Q: The target is the fructose-specific IIABC component of a PTS system, from Bacteria candidate phyla.

Target sequence: MEFIYKLLNENLIKTDLNAKTKDDVLIELAQVLVDNNLVEDKNLLVEKLKEREAIETTGIGHNIAIPHARTETVSGLALAFGISRDGIDFKSFDSKPVHIFFLIVSNEENKNKYIQLLARISRICRKESFREKILKAETAKDVLKIFQQEETV

Starting minibinder: DEEESRAFFRIFFRAFFDVVEDEGVEAEDINEEDFDEDERELLRIAKYLVESYPDPAEGFEAMDALLAQ

Backbone model:
Amino acid sequence: MEFIYKLLNENLIKTDLNAKTKDDVLIELAQVLVDNNLVEDKNLLVEKLKEREAIETTGIGHNIAIPHARTETVSGLALAFGISRDGIDFKSFDSKPVHIFFLIVSNEENKNKYIQLLARISRICRKESFREKILKAETAKDVLKIFQQEETV
Amino acid sequence: DEEESRAFFRIFFRAFFDVVEDEGVEAEDINEEDFDEDERELLRIAKYLVESYPDPAEGFEAMDALLAQ
């Protein structure tokens, strides 16, 4: 069982993204993974994320996007989490701006964990109470506490 | 709400299909026991679609029809 809170720490959480466009949020969150030594080639990662987004938006509605890619430039399964206070046009299925971002990257060896993580995020994000708590969170520590509470009894 | 639930399922199924197709992974190699109970239904549907519809476009059409009910 792969828990979201175990993949995150305060350095992997940006509660006030600077990005103003779809491409800029992918770049900013990919840089978070690079800064934490989880990704070796930022440009390759951003290219793979854009390729996936070009197939179909990962803006799932309810102000959430889950940009994701599989690539050899990551050494395992990595997650970065971001909040955009102003919102970003992500061409979401519900045509609303995205405020909550899960950036997910995995290599080939972690396919089961990658699929588990996507399933978990999809299910938790359907809960209005979770989304409301996240949008009110002011610090990375607050965000971690919310995930810990959601994923543990 | 139902439209947004379909969006969640589409994104999951595309990722699942890509894992199976691109890496030569058999659907049965993704163990349901590694998922919590609430997530297993999603996995089970994804496995059914991959096994029933080798062409992902047909799988997405079947998924849309099931969710429209």
């Amino acid at each position: 069982m792969e828990f979201i809170y175990k993949l995150l720490n305060e350095n992997l959480i940006k509660t006030d993204l600077n990005a103003k466009t779809k491409d800029d949020v992918l770049i900013e969150l990919a840089q978070v993974l690079v800064d934490n030594n989880l990704v070796e080639d930022k440009n390759l990662l951003v290219e793979k994320l854009k390729e996936r987004e070009a197939i179909e938006t990962t803006g799932i509605g309810h102000n959430i996007a889950i940009p994701h890619a599989r690539t050899e430039t990551v050494s395992g399964l990595a997650l970065a989490f971001g909040i955009s206070r102003d919102g970003i046009d992500f061409k979401s299925f519900d045509s609303k701006p995205v405020h909550i971002f899960f950036l997910i990257v995995s290599n080939e060896e972690n396919k089961n964990k990658y699929i588990q993580l996507l399933a978990r995020i999809s299910r938790i994000c359907r809960k209005e109470s979770f989304r409301e708590k996240i949008l009110k969170a002011e610090t990375a520590k607050d965000v971690l506490k919310i995930f810990q509470q959601e994923e543990t009894v | 709400d139902e439209e947004e639930s379909r969006a969640f399922f589409r994104i999951f199924f595309r990722a699942f299909f890509d894992v199976v197709e691109d890496e030569g992974v058999e659907a049965e190699d993704i163990n349901e026991e590694d998922f919590d109970e609430d997530e297993r239904e999603l996995l089970r549907i994804a496995k059914y679609l991959v096994e029933s519809y080798p062409d992902p476009a047909e799988g997405f059409e079947a998924m849309d029809a099931l969710l429209a009910q």

A: All structures and binding outcomes here are computed predictions, not measurements.

Q: What happens when the binder's aspartate 36 changes to glutamate and glutamate 39 to aspartate?

A: Predicted binding is about the same. Glu36 keeps salt bridges to the target's Arg120 and Arg123, while the shorter Asp39 bridges only Arg123. The starting sequence remains the working design.

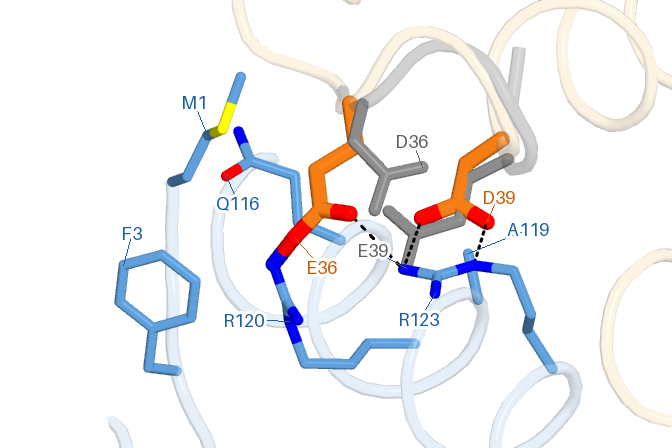
Glu36 and Asp39 near target Arg120 and Arg123, with old side chains gray, new ones orange and target residues blue. These views use one predicted model apiece and draw its polar contacts as dashes; a bond that most other predictions lack is treated as absent in the text.

Q: And alanine 7 to methionine?

A: The prediction hardly moves, so alanine stays. Both side chains, in the first helix, touch the target's Ile60 and Phe93; the extra length finds no new partner.

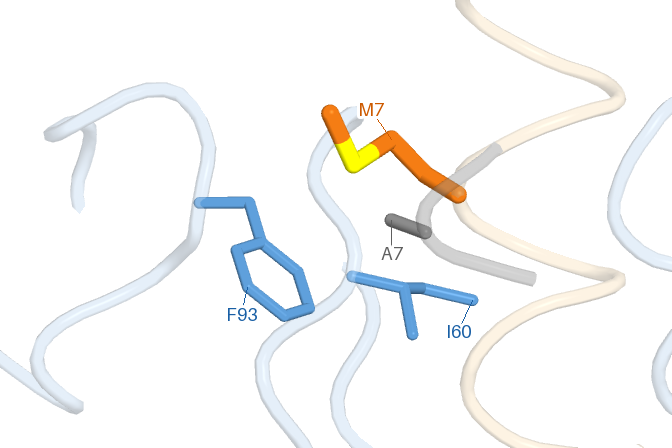
Alanine 7 to methionine, beside target Ile60 and Phe93.

Q: What about isoleucine 30 to phenylalanine?

A: It brings a large predicted gain and joins the working design. From the binder's loop, isoleucine only grazes the target's Asn112, whereas phenylalanine lies against Lys111, Asn112 and Ile115. The broad ring probably covers nonpolar surface that isoleucine cannot reach. The salt bridge to target Arg70 also passes from binder Glu23 to Asp18.

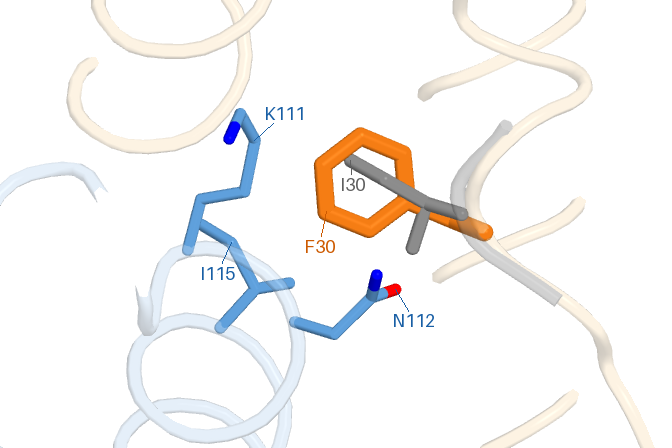
Isoleucine 30 to phenylalanine, with target Lys111, Asn112 and Ile115.

Q: Phenylalanine 30 to leucine, with aspartate 36 to tyrosine?

A: This design comes out behind in the prediction and is dropped. Leu30 reaches only the target's Asn112, and uncharged Tyr36 touches Arg120 and Arg123 without salt bridges. Either loss could be responsible.

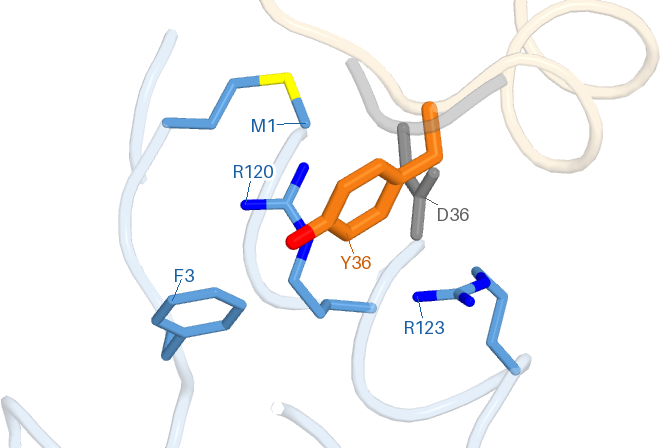
Aspartate 36 to tyrosine, near target Met1, Arg120 and Arg123.

Q: Aspartate 38 to glutamate, with glutamate 39 to aspartate?

A: Predicted binding is stronger, and both substitutions are kept. In the second helix, position 38 still touches the target's Arg123, while Asp39 retains its bridge to Arg123 but gives up Arg120. These contacts do not explain the gain.

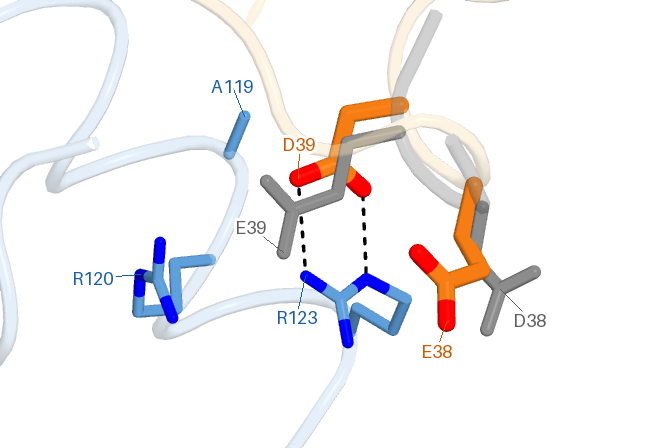
Glu38 and Asp39 replacing aspartate and glutamate, near target Ala119, Arg120 and Arg123.

Q: How do phenylalanine 12 to valine and glutamate 38 to isoleucine fare?

A: They give a predicted loss and are discarded. Phe12 spans the target's Ile115 and Ala119, but valine reaches only Ala119, perhaps leaving a hydrophobic gap. Ile38 still touches target Arg123, though without a complementary charge.

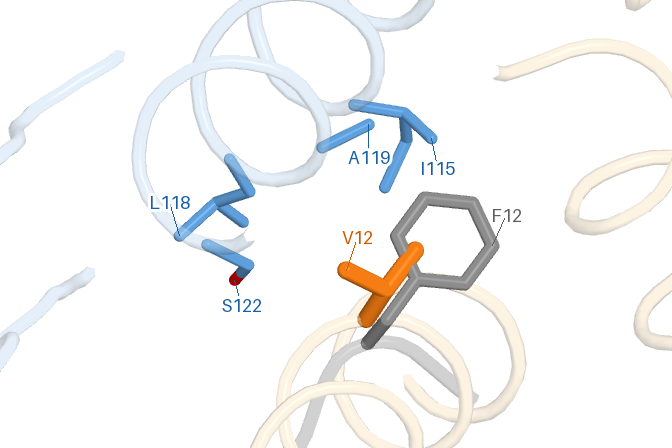
Phenylalanine 12 to valine, facing target Ile115, Leu118 and Ala119.

Q: Phenylalanine 16 to methionine, with aspartate 36 to glutamate?

A: The pair is predicted to weaken binding, so neither stays. Met16 still meets the target's Ile115, and Glu36 keeps both arginine bridges. Flexible methionine may fit less snugly than a ring, but binder Glu4 also loses its hydrogen bond to target His62, leaving the cause uncertain.

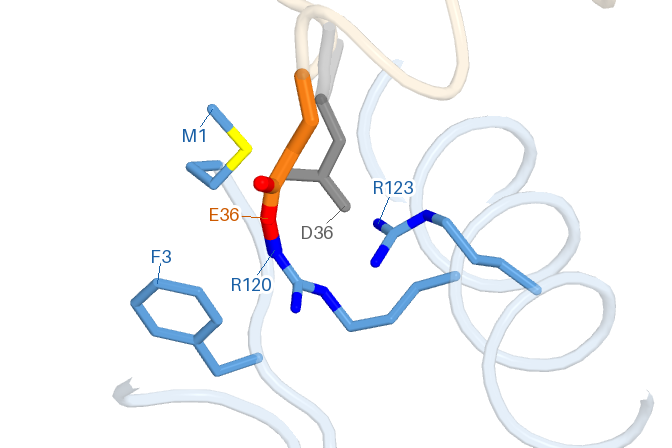
Aspartate 36 to glutamate, beside target Arg120 and Arg123.

Q: Phenylalanine 9 to histidine, with aspartate 18 to glycine?

A: Predicted binding is far weaker, with no reliable bound arrangement, and the design is dropped. Phe9 only brushes the target's Arg126, whereas Asp18 holds Arg70 through a salt bridge and a backbone hydrogen bond. Glycine removes that charge and may loosen the first helix, although histidine could contribute too.

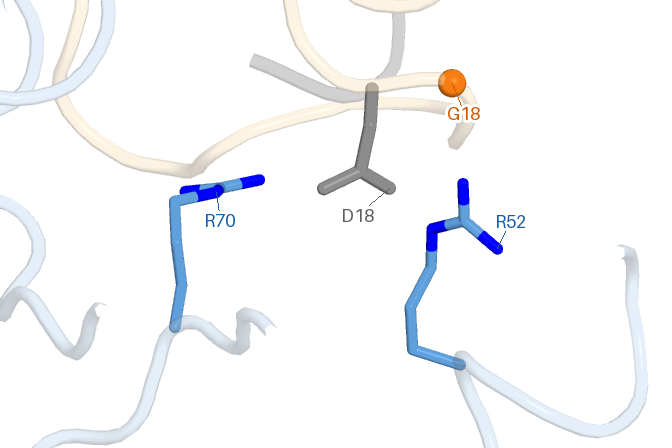
Aspartate 18 to glycine, overlaid on the earlier design's pose near target Arg52 and Arg70.

Q: Aspartate 36 to serine, with glutamate 38 to glutamine?

A: The prediction is essentially level, and the working design stands. Ser36 trades the salt bridges for a hydrogen bond to the target's Arg123, which Gln38 still touches. Neutral polar groups apparently suffice here.

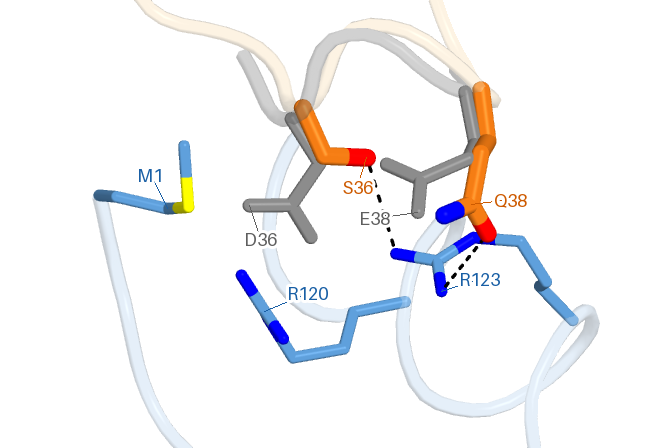
Ser36 and Gln38 replacing the acids near target Arg120 and Arg123.

Q: Glutamate 4 to aspartate, with arginine 10 to glutamine?

A: Predicted binding holds steady, and neither is adopted. Asp4 preserves the hydrogen bond to the target's His62, while Gln10 replaces a salt bridge to Glu56 with a hydrogen bond. Both partners remain engaged.

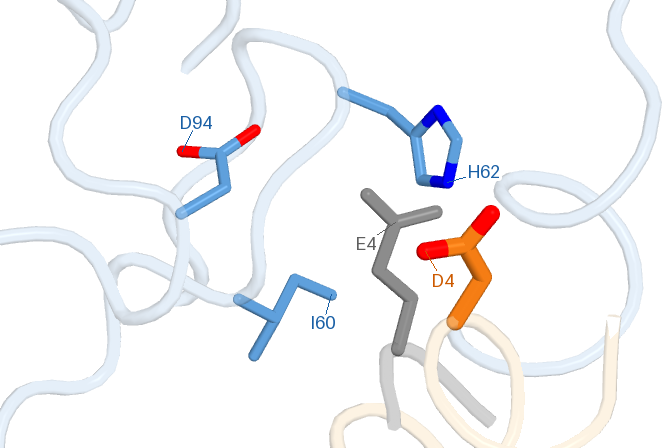
Glutamate 4 to aspartate, near target His62 and Asp94.

Q: What follows from glutamate 4 to leucine and glutamate 38 to lysine?

A: This design comes out ahead in the prediction and becomes the working design. Leu4 gives up the hydrogen bond to the target's His62 but rests against Ile60, His62 and Arg126, while binder Asp1 now bonds to His62. Lys38 still touches target Arg123 despite their like charges. Leucine's added nonpolar contact is a plausible reason, but neither substitution appears alone.

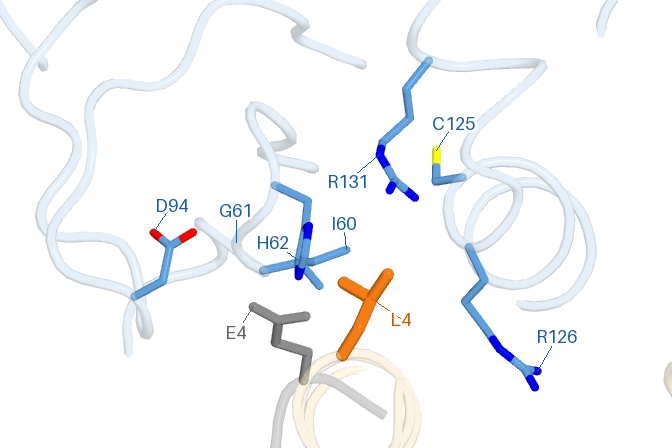
Glutamate 4 to leucine, among target Ile60, His62 and Arg126.

Q: Alanine 7 to tryptophan, with aspartate 36 to leucine?

A: Predicted binding is weaker, so both are left out. For all its bulk, Trp7 meets only the same target residues, Ile60 and Phe93. Leu36 forfeits the bridges to Arg120 and Arg123 and, unlike serine, cannot offer a side-chain hydrogen bond instead.

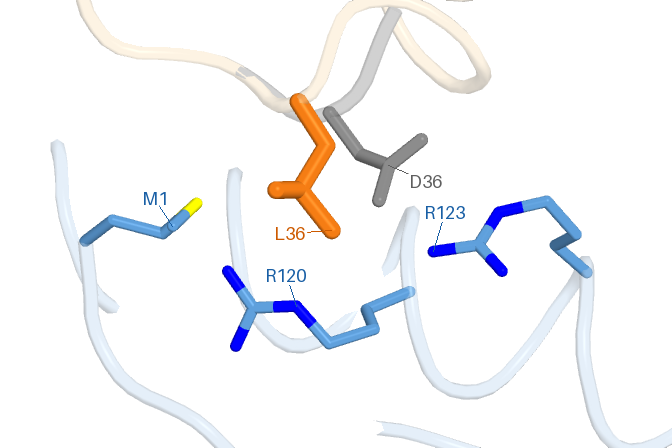
Aspartate 36 to leucine, near target Met1, Arg120 and Arg123.

Q: Aspartate 22 to glutamate?

A: There is no appreciable predicted change, and aspartate stays. Either loop acid bridges to the target's Arg70. Glutamate avoids the like charge of target Glu108, but binder Asp18 loses its bonds to Arg70, possibly cancelling any benefit.

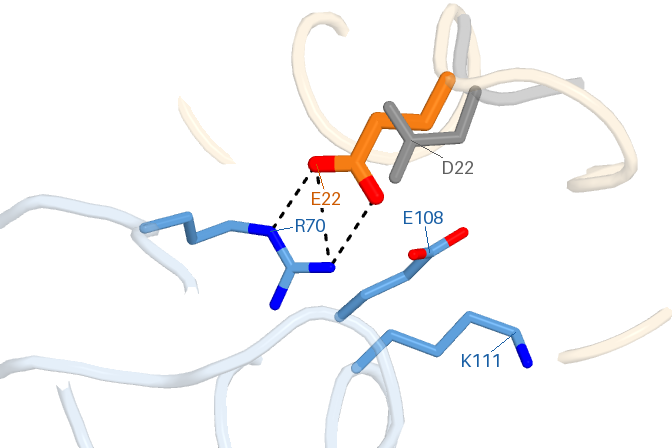
Aspartate 22 to glutamate, near target Arg70 and Glu108.

Q: Phenylalanine 8 to isoleucine, with aspartate 39 to glutamate?

A: The design draws even in the prediction and is not kept. Ile8 retains the ring's contacts with the target's Ile60, Ser122 and Arg126. Glu39 regains the bridge to Arg120, while binder Asp36 loses its bridge to Arg123.

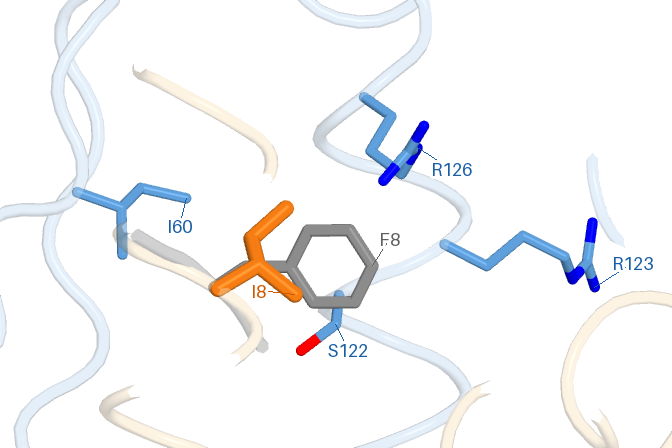
Phenylalanine 8 to isoleucine, beside target Ile60, Ser122 and Arg126.

Q: Valine 19 to phenylalanine, with aspartate 22 to glutamate?

A: The result is a large predicted loss, and both are discarded. Phe19 meets the same target residues as valine: Arg70, Lys111, Tyr114 and Ile115. Glu22 still bridges Arg70, while binder Asp18 lets go of it. Since Glu22 alone makes little difference, the ring probably crowds a site that valine already fills.

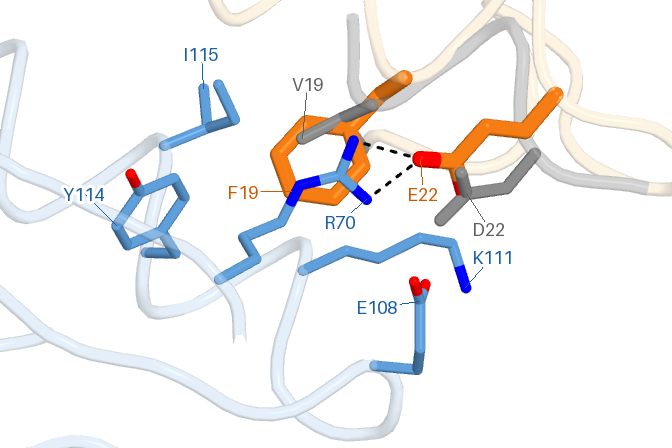
Phe19 and Glu22 replacing valine and aspartate, near target Arg70, Lys111, Tyr114 and Ile115.

Q: Valine 25 to leucine?

A: This substitution comes out behind in the prediction, so valine stays. Both touch the target's Lys111, but with leucine the bridge from binder Asp18 to target Arg70 disappears. The longer side chain may shift the loop, though that bridge is also lost harmlessly with Glu22 alone.

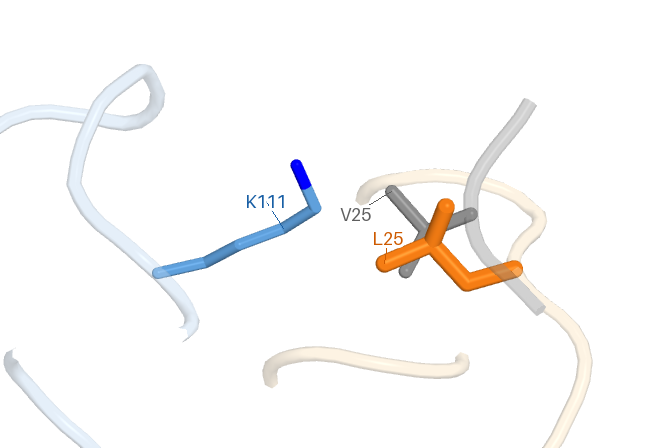
Valine 25 to leucine, against target Lys111.

Q: Phenylalanine 30 to methionine, with phenylalanine 35 to tyrosine?

A: Together they are predicted to weaken binding sharply and are dropped. Met30 loses the target's Lys111 and Ile115 and scarcely reaches Asn112. Tyr35 keeps Ile115 and Gln116 and adds Ala119. Losing the ring at 30 is the likelier cause, although the new hydroxyl may also cost something.

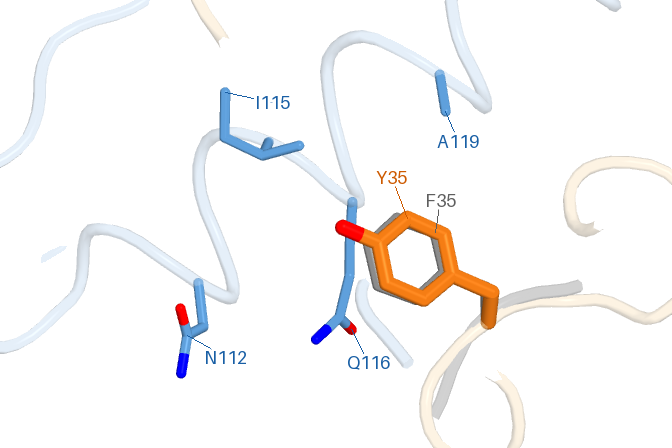
Phenylalanine 35 to tyrosine, near target Ile115, Gln116 and Ala119.

Q: Serine 5 to aspartate, with isoleucine 11 to threonine?

A: They give a predicted gain, and both are kept. Asp5 turns a hydrogen bond with the target's Arg126 into a salt bridge. The smaller Thr11 keeps target Ile60 and Ile66 but loses Thr58, while binder Phe8 gains target Ile64. Charge pairing or a closer helix fit could explain it.

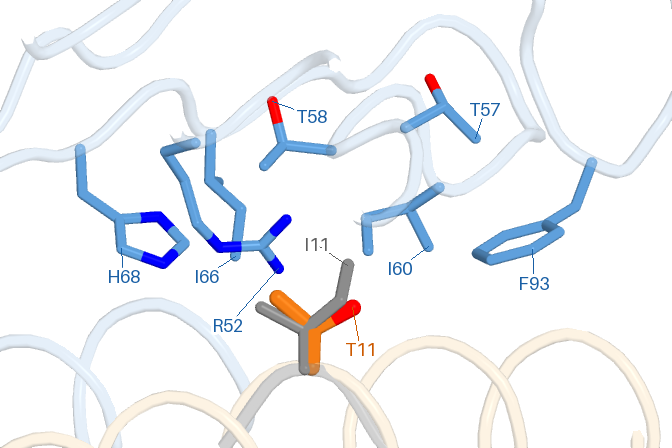
Isoleucine 11 to threonine, near target Thr58, Ile60 and Ile66.

Q: Which design is best overall?

A: That one, with predicted binding far stronger than at the start. It carries Leu4, Asp5, Thr11, Phe30, Lys38 and Asp39.

Final sequence: DEELDRAFFRTFFRAFFDVVEDEGVEAEDFNEEDFDEKDRELLRIAKYLVESYPDPAEGFEAMDALLAQ

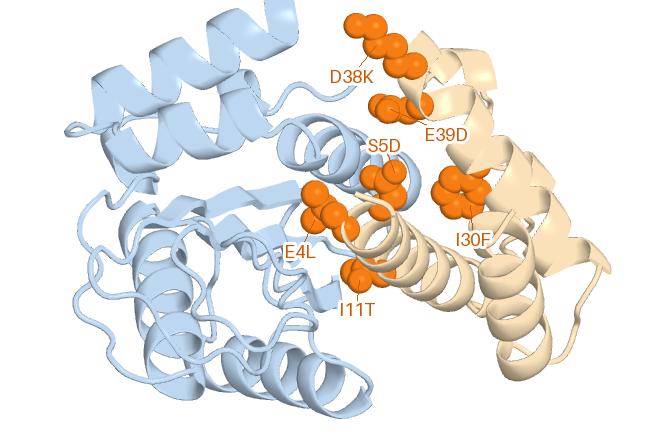
The final complex, target pale blue and binder pale orange, with substituted side chains as orange spheres.

Q: What does this target want from a binder?

A: The predictions favor nonpolar cover around the target's Ile115, supplied by binder Phe12, Phe16, Phe35, a compact Val19 and Phe30, whose benefit is the clearest. Around target Ile60, they favor a hydrophobic side chain at binder position 8, with Ala7 and Thr11 sufficing and Leu4 nearby.

The target's arginines suit binder acids: Asp5 for Arg126, Asp18 and Asp22 for Arg70, and Asp36 and Asp39 for the Arg120 and Arg123 patch. Binder position 36 also accepts serine, and 38 accepts either charge.

The predictions discourage enlarging binder Val19 or Val25. With less certainty, because the substitutions come in pairs, they also discourage replacing the rings at 12, 16 and 30, glycine at 18, and leucine or tyrosine at 36.